# Reading an antibody interface with Topoisomerase I damage affected protein 2

The starting design is an antibody Fv that lays its long CDR-H3 across the strands of its target, Topoisomerase I damage affected protein 2 from Onygenales, while CDR-H1 and CDR-L1 meet neighbouring loops. All structures and outcomes here are model predictions, untested by experiment.

Target: MLQGINSITYLPLPDSLQATIKQAISAISGKVISHSEPYASKFDLPNNDEVKLVVEEAKKAYQKEKLPRDFSILSLHGAVFRGRWKSGGLNDTVIVPLIDHHAEVIARNESGDEKRLDWNWKSAIFVQRLTFFEIEGENKIGAIILQFRR

Starting design: VH: EVQLVESGGGLVQPGGSLRLSCAASGFTVSHFWMNWVRQAPGKGLEWVGEIQSKSDGGTTHYAESVKGRFTISRDDSKNSLYLQMNSLKTEDTAVYYCARLRRGSGFDFYPVDEEDPWGQGTTVTVSS VL: DIVMTQTPLSLSVTPGQPASISCKSSQSFDEDELKTFANWVLQKPGQSPQRLIYELSKRDSGVPDRFSGSGSGTDFTLKISRVEAEDVGVYYCMQSLELLTFGQGTKLEIK

Predicted starting complex, target first:
Amino acid sequence: MLQGINSITYLPLPDSLQATIKQAISAISGKVISHSEPYASKFDLPNNDEVKLVVEEAKKAYQKEKLPRDFSILSLHGAVFRGRWKSGGLNDTVIVPLIDHHAEVIARNESGDEKRLDWNWKSAIFVQRLTFFEIEGENKIGAIILQFRR
Amino acid sequence: EVQLVESGGGLVQPGGSLRLSCAASGFTVSHFWMNWVRQAPGKGLEWVGEIQSKSDGGTTHYAESVKGRFTISRDDSKNSLYLQMNSLKTEDTAVYYCARLRRGSGFDFYPVDEEDPWGQGTTVTVSS
Amino acid sequence: DIVMTQTPLSLSVTPGQPASISCKSSQSFDEDELKTFANWVLQKPGQSPQRLIYELSKRDSGVPDRFSGSGSGTDFTLKISRVEAEDVGVYYCMQSLELLTFGQGTKLEIK
């Protein structure tokens, strides 16, 4: 069903989540602004109702995609994406970009196939196999990461 | 340019102590996992231990052969890595390298490191 | 602890001929683990070790395409399609999944 890179699925999030996403972006903005590492890193999510609601919508989107299967969450973190990173090697990974506008991320599979991805809050990004990612330049994206047993 | 320079090696008697230093330039040590690796004369490479990046928790782990005798630490103000070696044995005789190397955490989300730099090494001789 | 066993421990090759170095781990890796955590390190005479191959098959910057890495399960292989004089040194496989461990090393010499 996937178009282009076979390890990535877009999982639509409800349009009604837009106001909640704005508050979640604000809740993590300090972490994004202060991030100085030349690479992506994780942080503990704040105890925040809007962040929790985004997490619940991401869980629902993943559950809908997997249909009656194990969906035990293994981990839940905030992240700042910068430069290059990789994901999808060991566990199903769901990434919710905490941005209220469009940003482009380049994805590459093991074969070297490359695709520019549309990253915004309207879809969670479901990563099923080892995938390499890059954000060009000095740009940083805040996000929520959920990992599920595959 | 990324560089690592070890220092502090020398001759020490069995049971003695020695502290090795690794000065880093061109990157911030606390942003990366750092390692000590040693090479006994005429032998292969042996991992000694690691310290995780600050963001990943800063936890240390050691090879069984040195656990309880060696301690890895980091000083952010000097951008430096240290190896405190106590209760030294003749089998600890080696060239000691510091290296920026990363291992997996068992979970899907890794930064991609562009380089795995190694220092030039410092020699420790444990002999009566 | 994951034990890495290299064969051969010493290899003498006529320039222009191929060379192959095998590494066997004591623990099986699935495909994604291999592609993330299997590495080869080269130590040239009188030098510090340096990364050669990372993530199973990716060449580090400046490494010629005559070097290739592959593997599955417990087995990693480094191949050099045409050995050159500059290739002399000791080659180590390394796994970085659970605590770093190295193979014993394979000394490559020119004959």

Numbering is sequential along each chain. Heavy-chain F109 rests in a largely hydrophobic patch that includes target F81, W85 and I145. Beside it, heavy-chain D108 hydrogen-bonds to the backbone of the target's G88–L90 loop. Heavy-chain H31 and F32 lie along target E37–Y39, and light-chain E31 and E55 form salt bridges with target R129 and K86. This is the first baseline, the best design so far, against which a step is judged.

## The heavy-chain loops

Step 1 combines heavy-chain F32Y and D108Y. With both in place, the binder is predicted to bind worse. Heavy-chain F32 originally lies against target P38 and Y39, and D108 holds the glycine-rich loop, but the variant cannot be placed reliably. Tyrosine adds a hydroxyl at one site and replaces a compact carboxylate at the other; either could be responsible. The baseline stays.

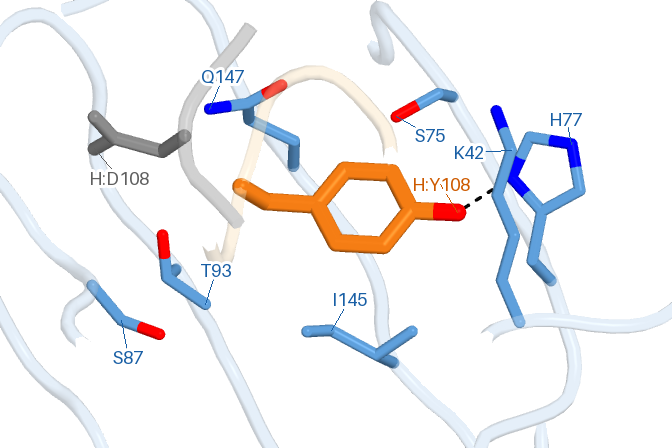
Heavy-chain D108Y, with the old side chain gray, the new one orange and target residues, including S87, T93 and Q147, blue. In every panel, a dashed line is a polar contact in that particular model; only those that persist from model to model count as bonds in the text.

Step 2 is heavy-chain F109Q, and the binder ends up with about the same predicted binding. Glutamine leaves the hydrophobic patch for target K86, making a backbone-to-backbone hydrogen bond. The pose shifts, and heavy-chain D56 gains a salt bridge with target K42. These new contacts may offset the lost ring. The mutation is not kept.

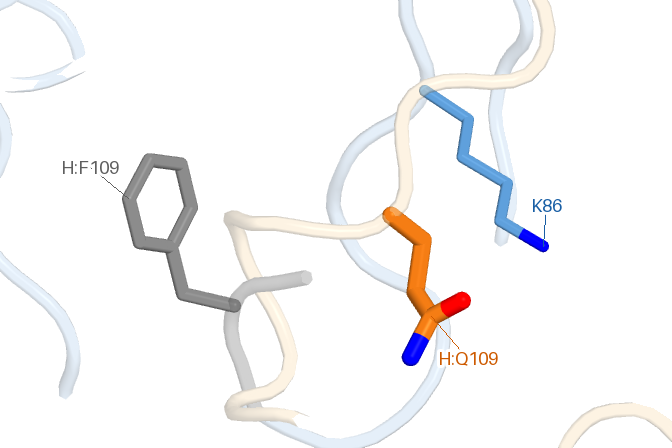
Heavy-chain F109Q beside target K86, with the old binder laid onto the new pose.

In step 3, heavy-chain Q52R renders the binder more potent in predicted binding. Neither side chain contacts the target consistently, so the effect seems indirect. Heavy-chain T28 gains hydrogen bonds to target E37 and Y39, while heavy-chain H31 and F32 leave target P38. Q52R joins the baseline.

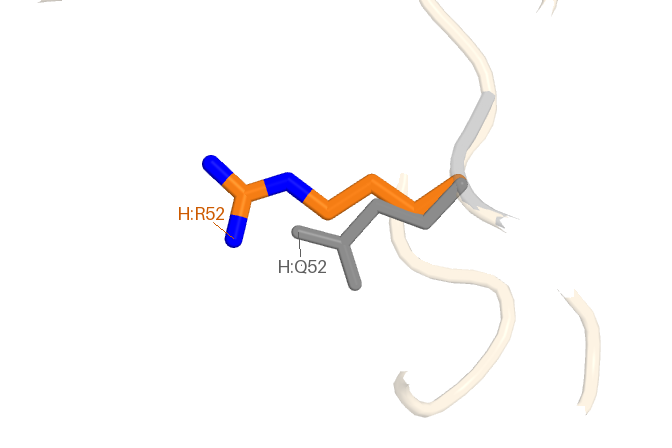
Heavy-chain Q52R, with the old binder laid onto the new pose and no target residue near enough to draw.

Step 4 brings heavy-chain F27R, S55G, D108N and F109M. With these in place, the binder is expected to bind far worse. In the baseline, heavy-chain F27 grazes target Y39, S55 meets target K42 and H77, D108 holds the loop and F109 occupies the hydrophobic patch. No dependable pose emerges, and no single mutation can be blamed. All are discarded.

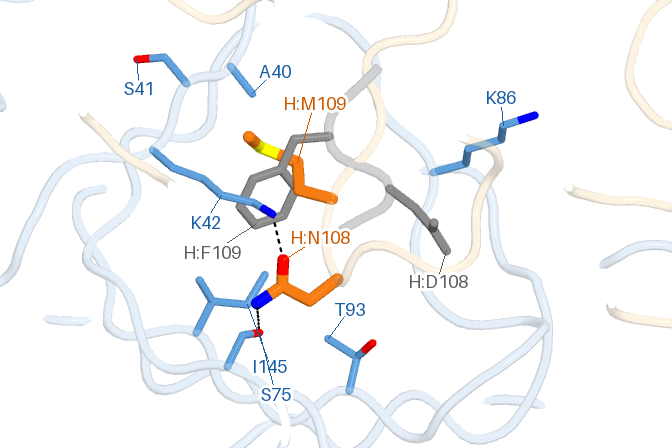
Heavy-chain F109M and D108N among target residues including K42, K86 and I145.

As for step 5, heavy-chain F32H with light-chain L100I, predicted binding ends up weaker. Heavy-chain F32 rests on target Y39 beforehand, whereas light-chain L100 has no lasting contact. That casts suspicion on the more polar histidine, but the variant's placement is uncertain and the mutations come together. The baseline stands.

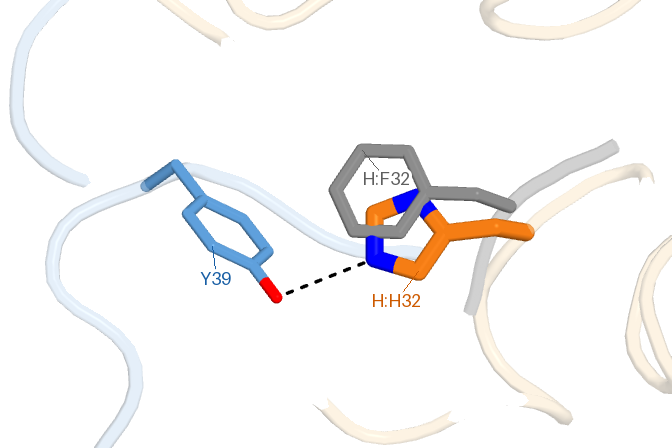
Heavy-chain F32H beside target Y39.

## CDR-H3 and the glycine-rich loop

In step 6, heavy-chain D108E and light-chain E33D render the modelled binder less potent. The glutamate still hydrogen-bonds to target G88 and G89 and adds L90, but leans on target Q147 in place of S87. Light-chain position 33 only brushes target L90 either way. Both charges are preserved, so length may matter, though the contacts do not clearly explain the loss. Neither mutation is kept.

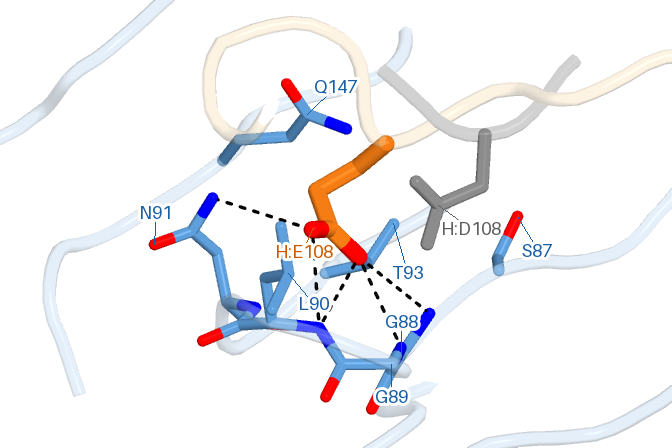
Heavy-chain D108E with target S87–N91, T93 and Q147.

Step 7 combines heavy-chain S30G, S105D and D116E with light-chain E98G. With these in place, the binder is predicted to bind better. Heavy-chain S105 only grazes target N91, whereas the new aspartate forms a salt bridge with target K42. The other mutated positions make no steady contact before or after. Heavy-chain D108 also gains a backbone hydrogen bond to target S87, while heavy-chain T28 loses its hydrogen bonds. The charge pair is a plausible cause, though not isolated. All four mutations enter the baseline.

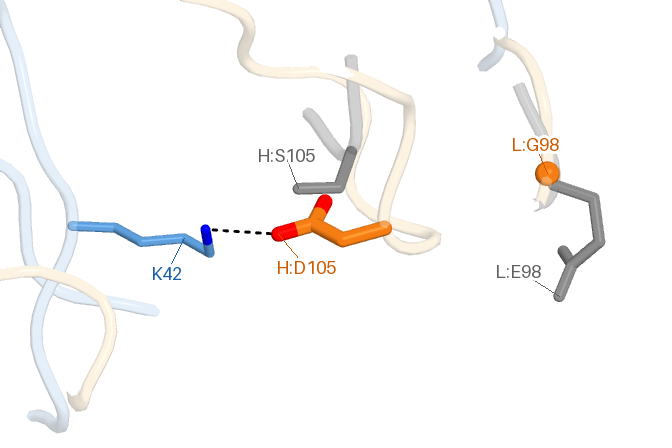
Heavy-chain S105D and light-chain E98G with target K42, the old binder laid onto the new pose.

As for step 8, heavy-chain D108M with light-chain E33D, computed binding ends up far weaker. In the baseline, heavy-chain D108 hydrogen-bonds along the backbone of target G88–N91, and light-chain E33 lies against target L90. The variant has no trustworthy pose. Methionine cannot reproduce that hydrogen bonding, which probably contributes. Both mutations are dropped.

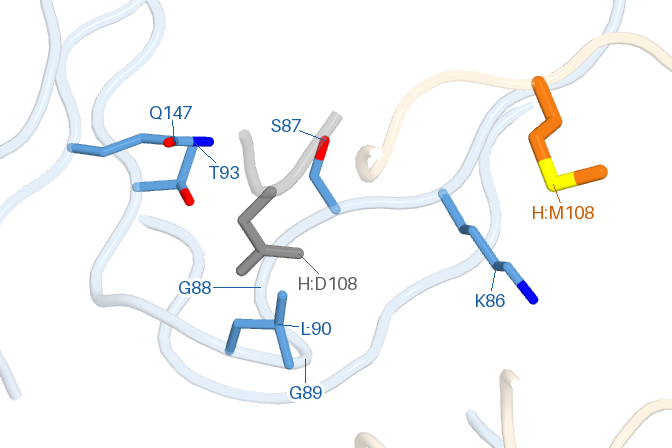
Heavy-chain D108M near target K86–L90, with the variant laid onto the earlier pose.

In step 9, heavy-chain D108K alone renders the binder far less potent in the prediction. The loop-bound arrangement gives way to an uncertain pose. Backbone NH groups suit a carboxylate, which accepts hydrogen bonds; lysine is a long, positive donor. This loop appears to prefer a short acid, and the baseline retains aspartate.

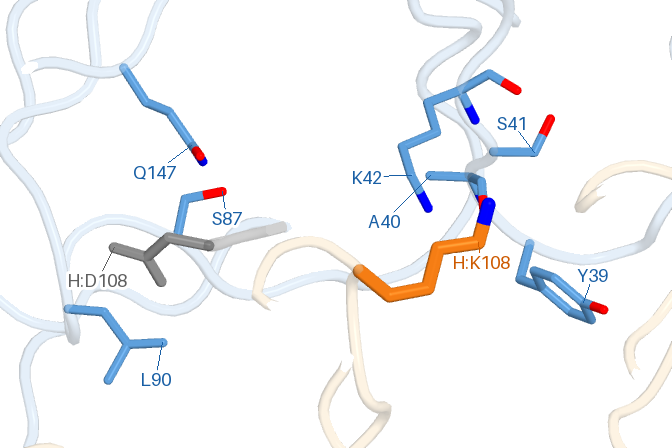
Heavy-chain D108K near target K42, S87 and L90, with the variant laid onto the earlier pose.

## CDR-H1 and the surrounding contacts

Step 10 pairs heavy-chain H31D and G104A. With both in place, the binder is expected to bind better. Aspartate keeps histidine's contact with target E37 and backbone hydrogen bond to target Y39, but loses P38 and brings like charges together. Alanine adds a light touch on target L90. Meanwhile, heavy-chain F107 moves from target S75 and H77 to S41 and A79, gaining a backbone hydrogen bond to target Q147. This repacking may outweigh the repulsion. Both mutations are carried forward.

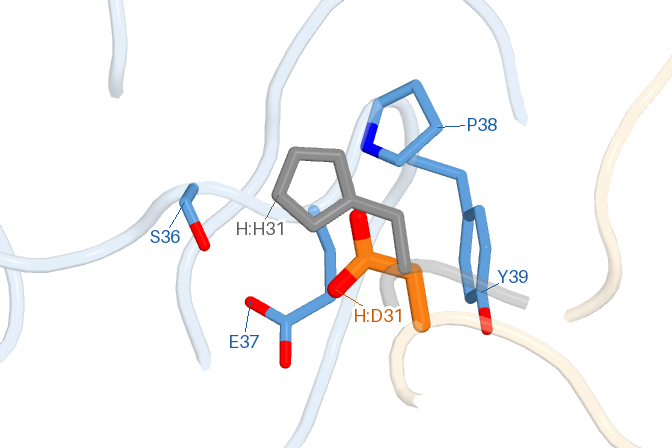
Heavy-chain H31D alongside target S36–Y39.

Step 11 makes heavy-chain D31H, G106P and D113G plus light-chain E31P, and predicted binding ends up far worse. Histidine hydrogen-bonds to target Y39, and heavy-chain P106 makes a backbone hydrogen bond to target N91. However, the salt bridges from heavy-chain D113 to target R84 and light-chain E31 to target R129 vanish, and heavy-chain F107 leaves target S41 and A79. Lost charge pairs and proline's rigidity could both contribute. The baseline is unchanged.

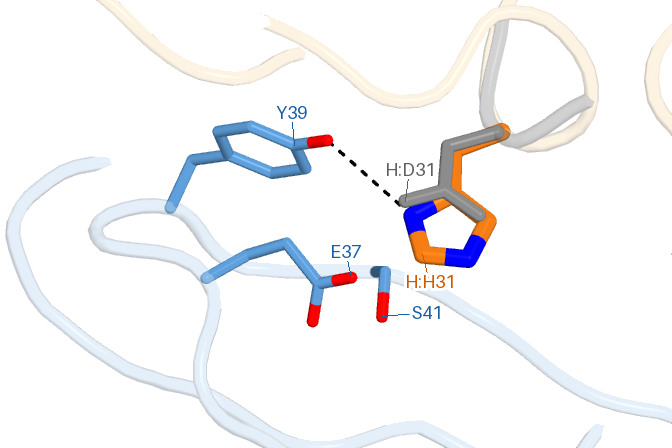
Heavy-chain D31H with target E37, Y39 and S41, the old binder laid onto the new pose.

In step 12, heavy-chain F32H by itself renders modelled binding far weaker. Phenylalanine touches target P38 and Y39; histidine keeps only Y39. Heavy-chain F107 also loses the contacts gained in step 10. A nonpolar ring probably suits this proline and tyrosine surface better, which agrees with step 5. Phenylalanine stays.

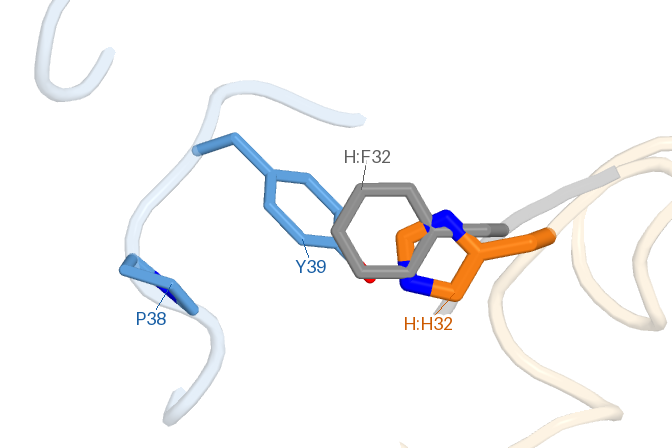
Heavy-chain F32H beside target P38 and Y39.

Step 13 introduces heavy-chain D31E and S53T. With these in place, the binder is predicted to bind better. Glutamate still touches target E37, without the close approach of like charges, but loses the backbone hydrogen bond to target Y39. Heavy-chain position 53 trades a faint contact with target Y39 for one with E37. Heavy-chain D56 gains a salt bridge with target K42, while heavy-chain F32 leaves target Y39. Better electrostatics may contribute, and both mutations join the baseline.

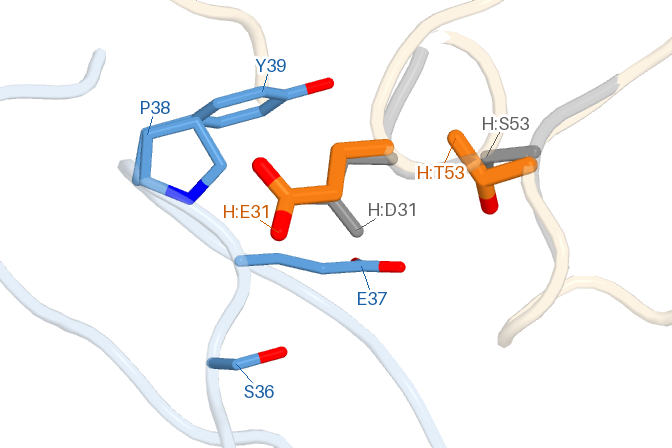
Heavy-chain D31E and S53T alongside target S36–Y39.

As for step 14, heavy-chain F32Y, D105S and F109R with light-chain D32A, computed binding ends up far worse. Beforehand, heavy-chain F32 touches target P38, D105 grazes target K42 and F109 fills the hydrophobic patch; light-chain D32 bonds to target R129 and L130. The variant cannot be positioned with confidence. Burying arginine and removing a salt bridge are both likely costs, inseparable here. None is kept.

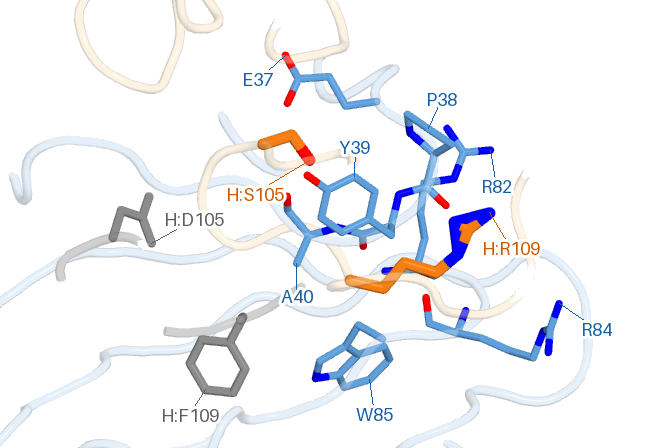
Heavy-chain F109R and D105S with target residues including Y39, R84 and W85, the variant laid onto the earlier pose.

In step 15, heavy-chain E31D leaves predicted potency about the same. Both acids touch target E37, with aspartate again bringing like charges close. That repulsion therefore seems minor, suggesting that heavy-chain S53T matters more to the gain in step 13. The baseline keeps glutamate.

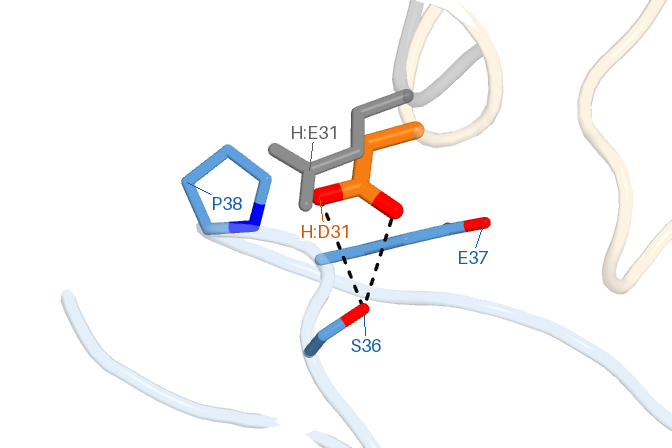
Heavy-chain E31D beside target S36, E37 and P38.

## The interface as a whole

The best design comes from step 13, with a confidently modelled interface and far better predicted binding than the start. It carries heavy-chain S30G, H31E, Q52R, S53T, G104A, S105D and D116E, plus light-chain E98G.

Final design: VH: EVQLVESGGGLVQPGGSLRLSCAASGFTVGEFWMNWVRQAPGKGLEWVGEIRTKSDGGTTHYAESVKGRFTISRDDSKNSLYLQMNSLKTEDTAVYYCARLRRADGFDFYPVDEEEPWGQGTTVTVSS VL: DIVMTQTPLSLSVTPGQPASISCKSSQSFDEDELKTFANWVLQKPGQSPQRLIYELSKRDSGVPDRFSGSGSGTDFTLKISRVEAEDVGVYYCMQSLGLLTFGQGTKLEIK

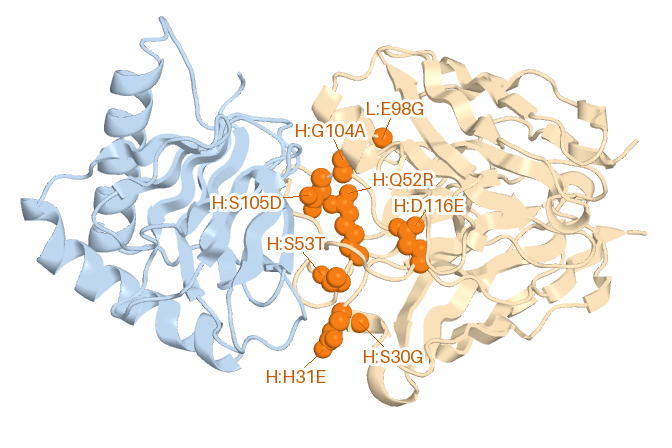
The final complex, with the target pale blue, the binder pale orange and side chains that differ from the start as orange spheres.

The predictions favor a short acid at heavy-chain 108 for the target's glycine-rich loop, and phenylalanine at heavy-chain 32 against target P38. Heavy-chain F107 and F109 supply aromatic packing on the strands, although glutamine at 109 is tolerated in an early design with a shifted pose. Heavy-chain 31 accepts either acid, and heavy-chain R52 seems to help indirectly.

Around this core, the favored design pairs acids with the target's basic residues: heavy-chain D56 with K42, heavy-chain D113 with R84, light-chain E55 with K86, and light-chain E31 and D32 with R129. The clearest changes to avoid are lysine at heavy-chain 108 and histidine at heavy-chain 32. Other replacements at these positions, methionine or arginine at heavy-chain 109, and removal of the salt-bridging acids also look unfavorable, though that evidence comes only from combined mutations.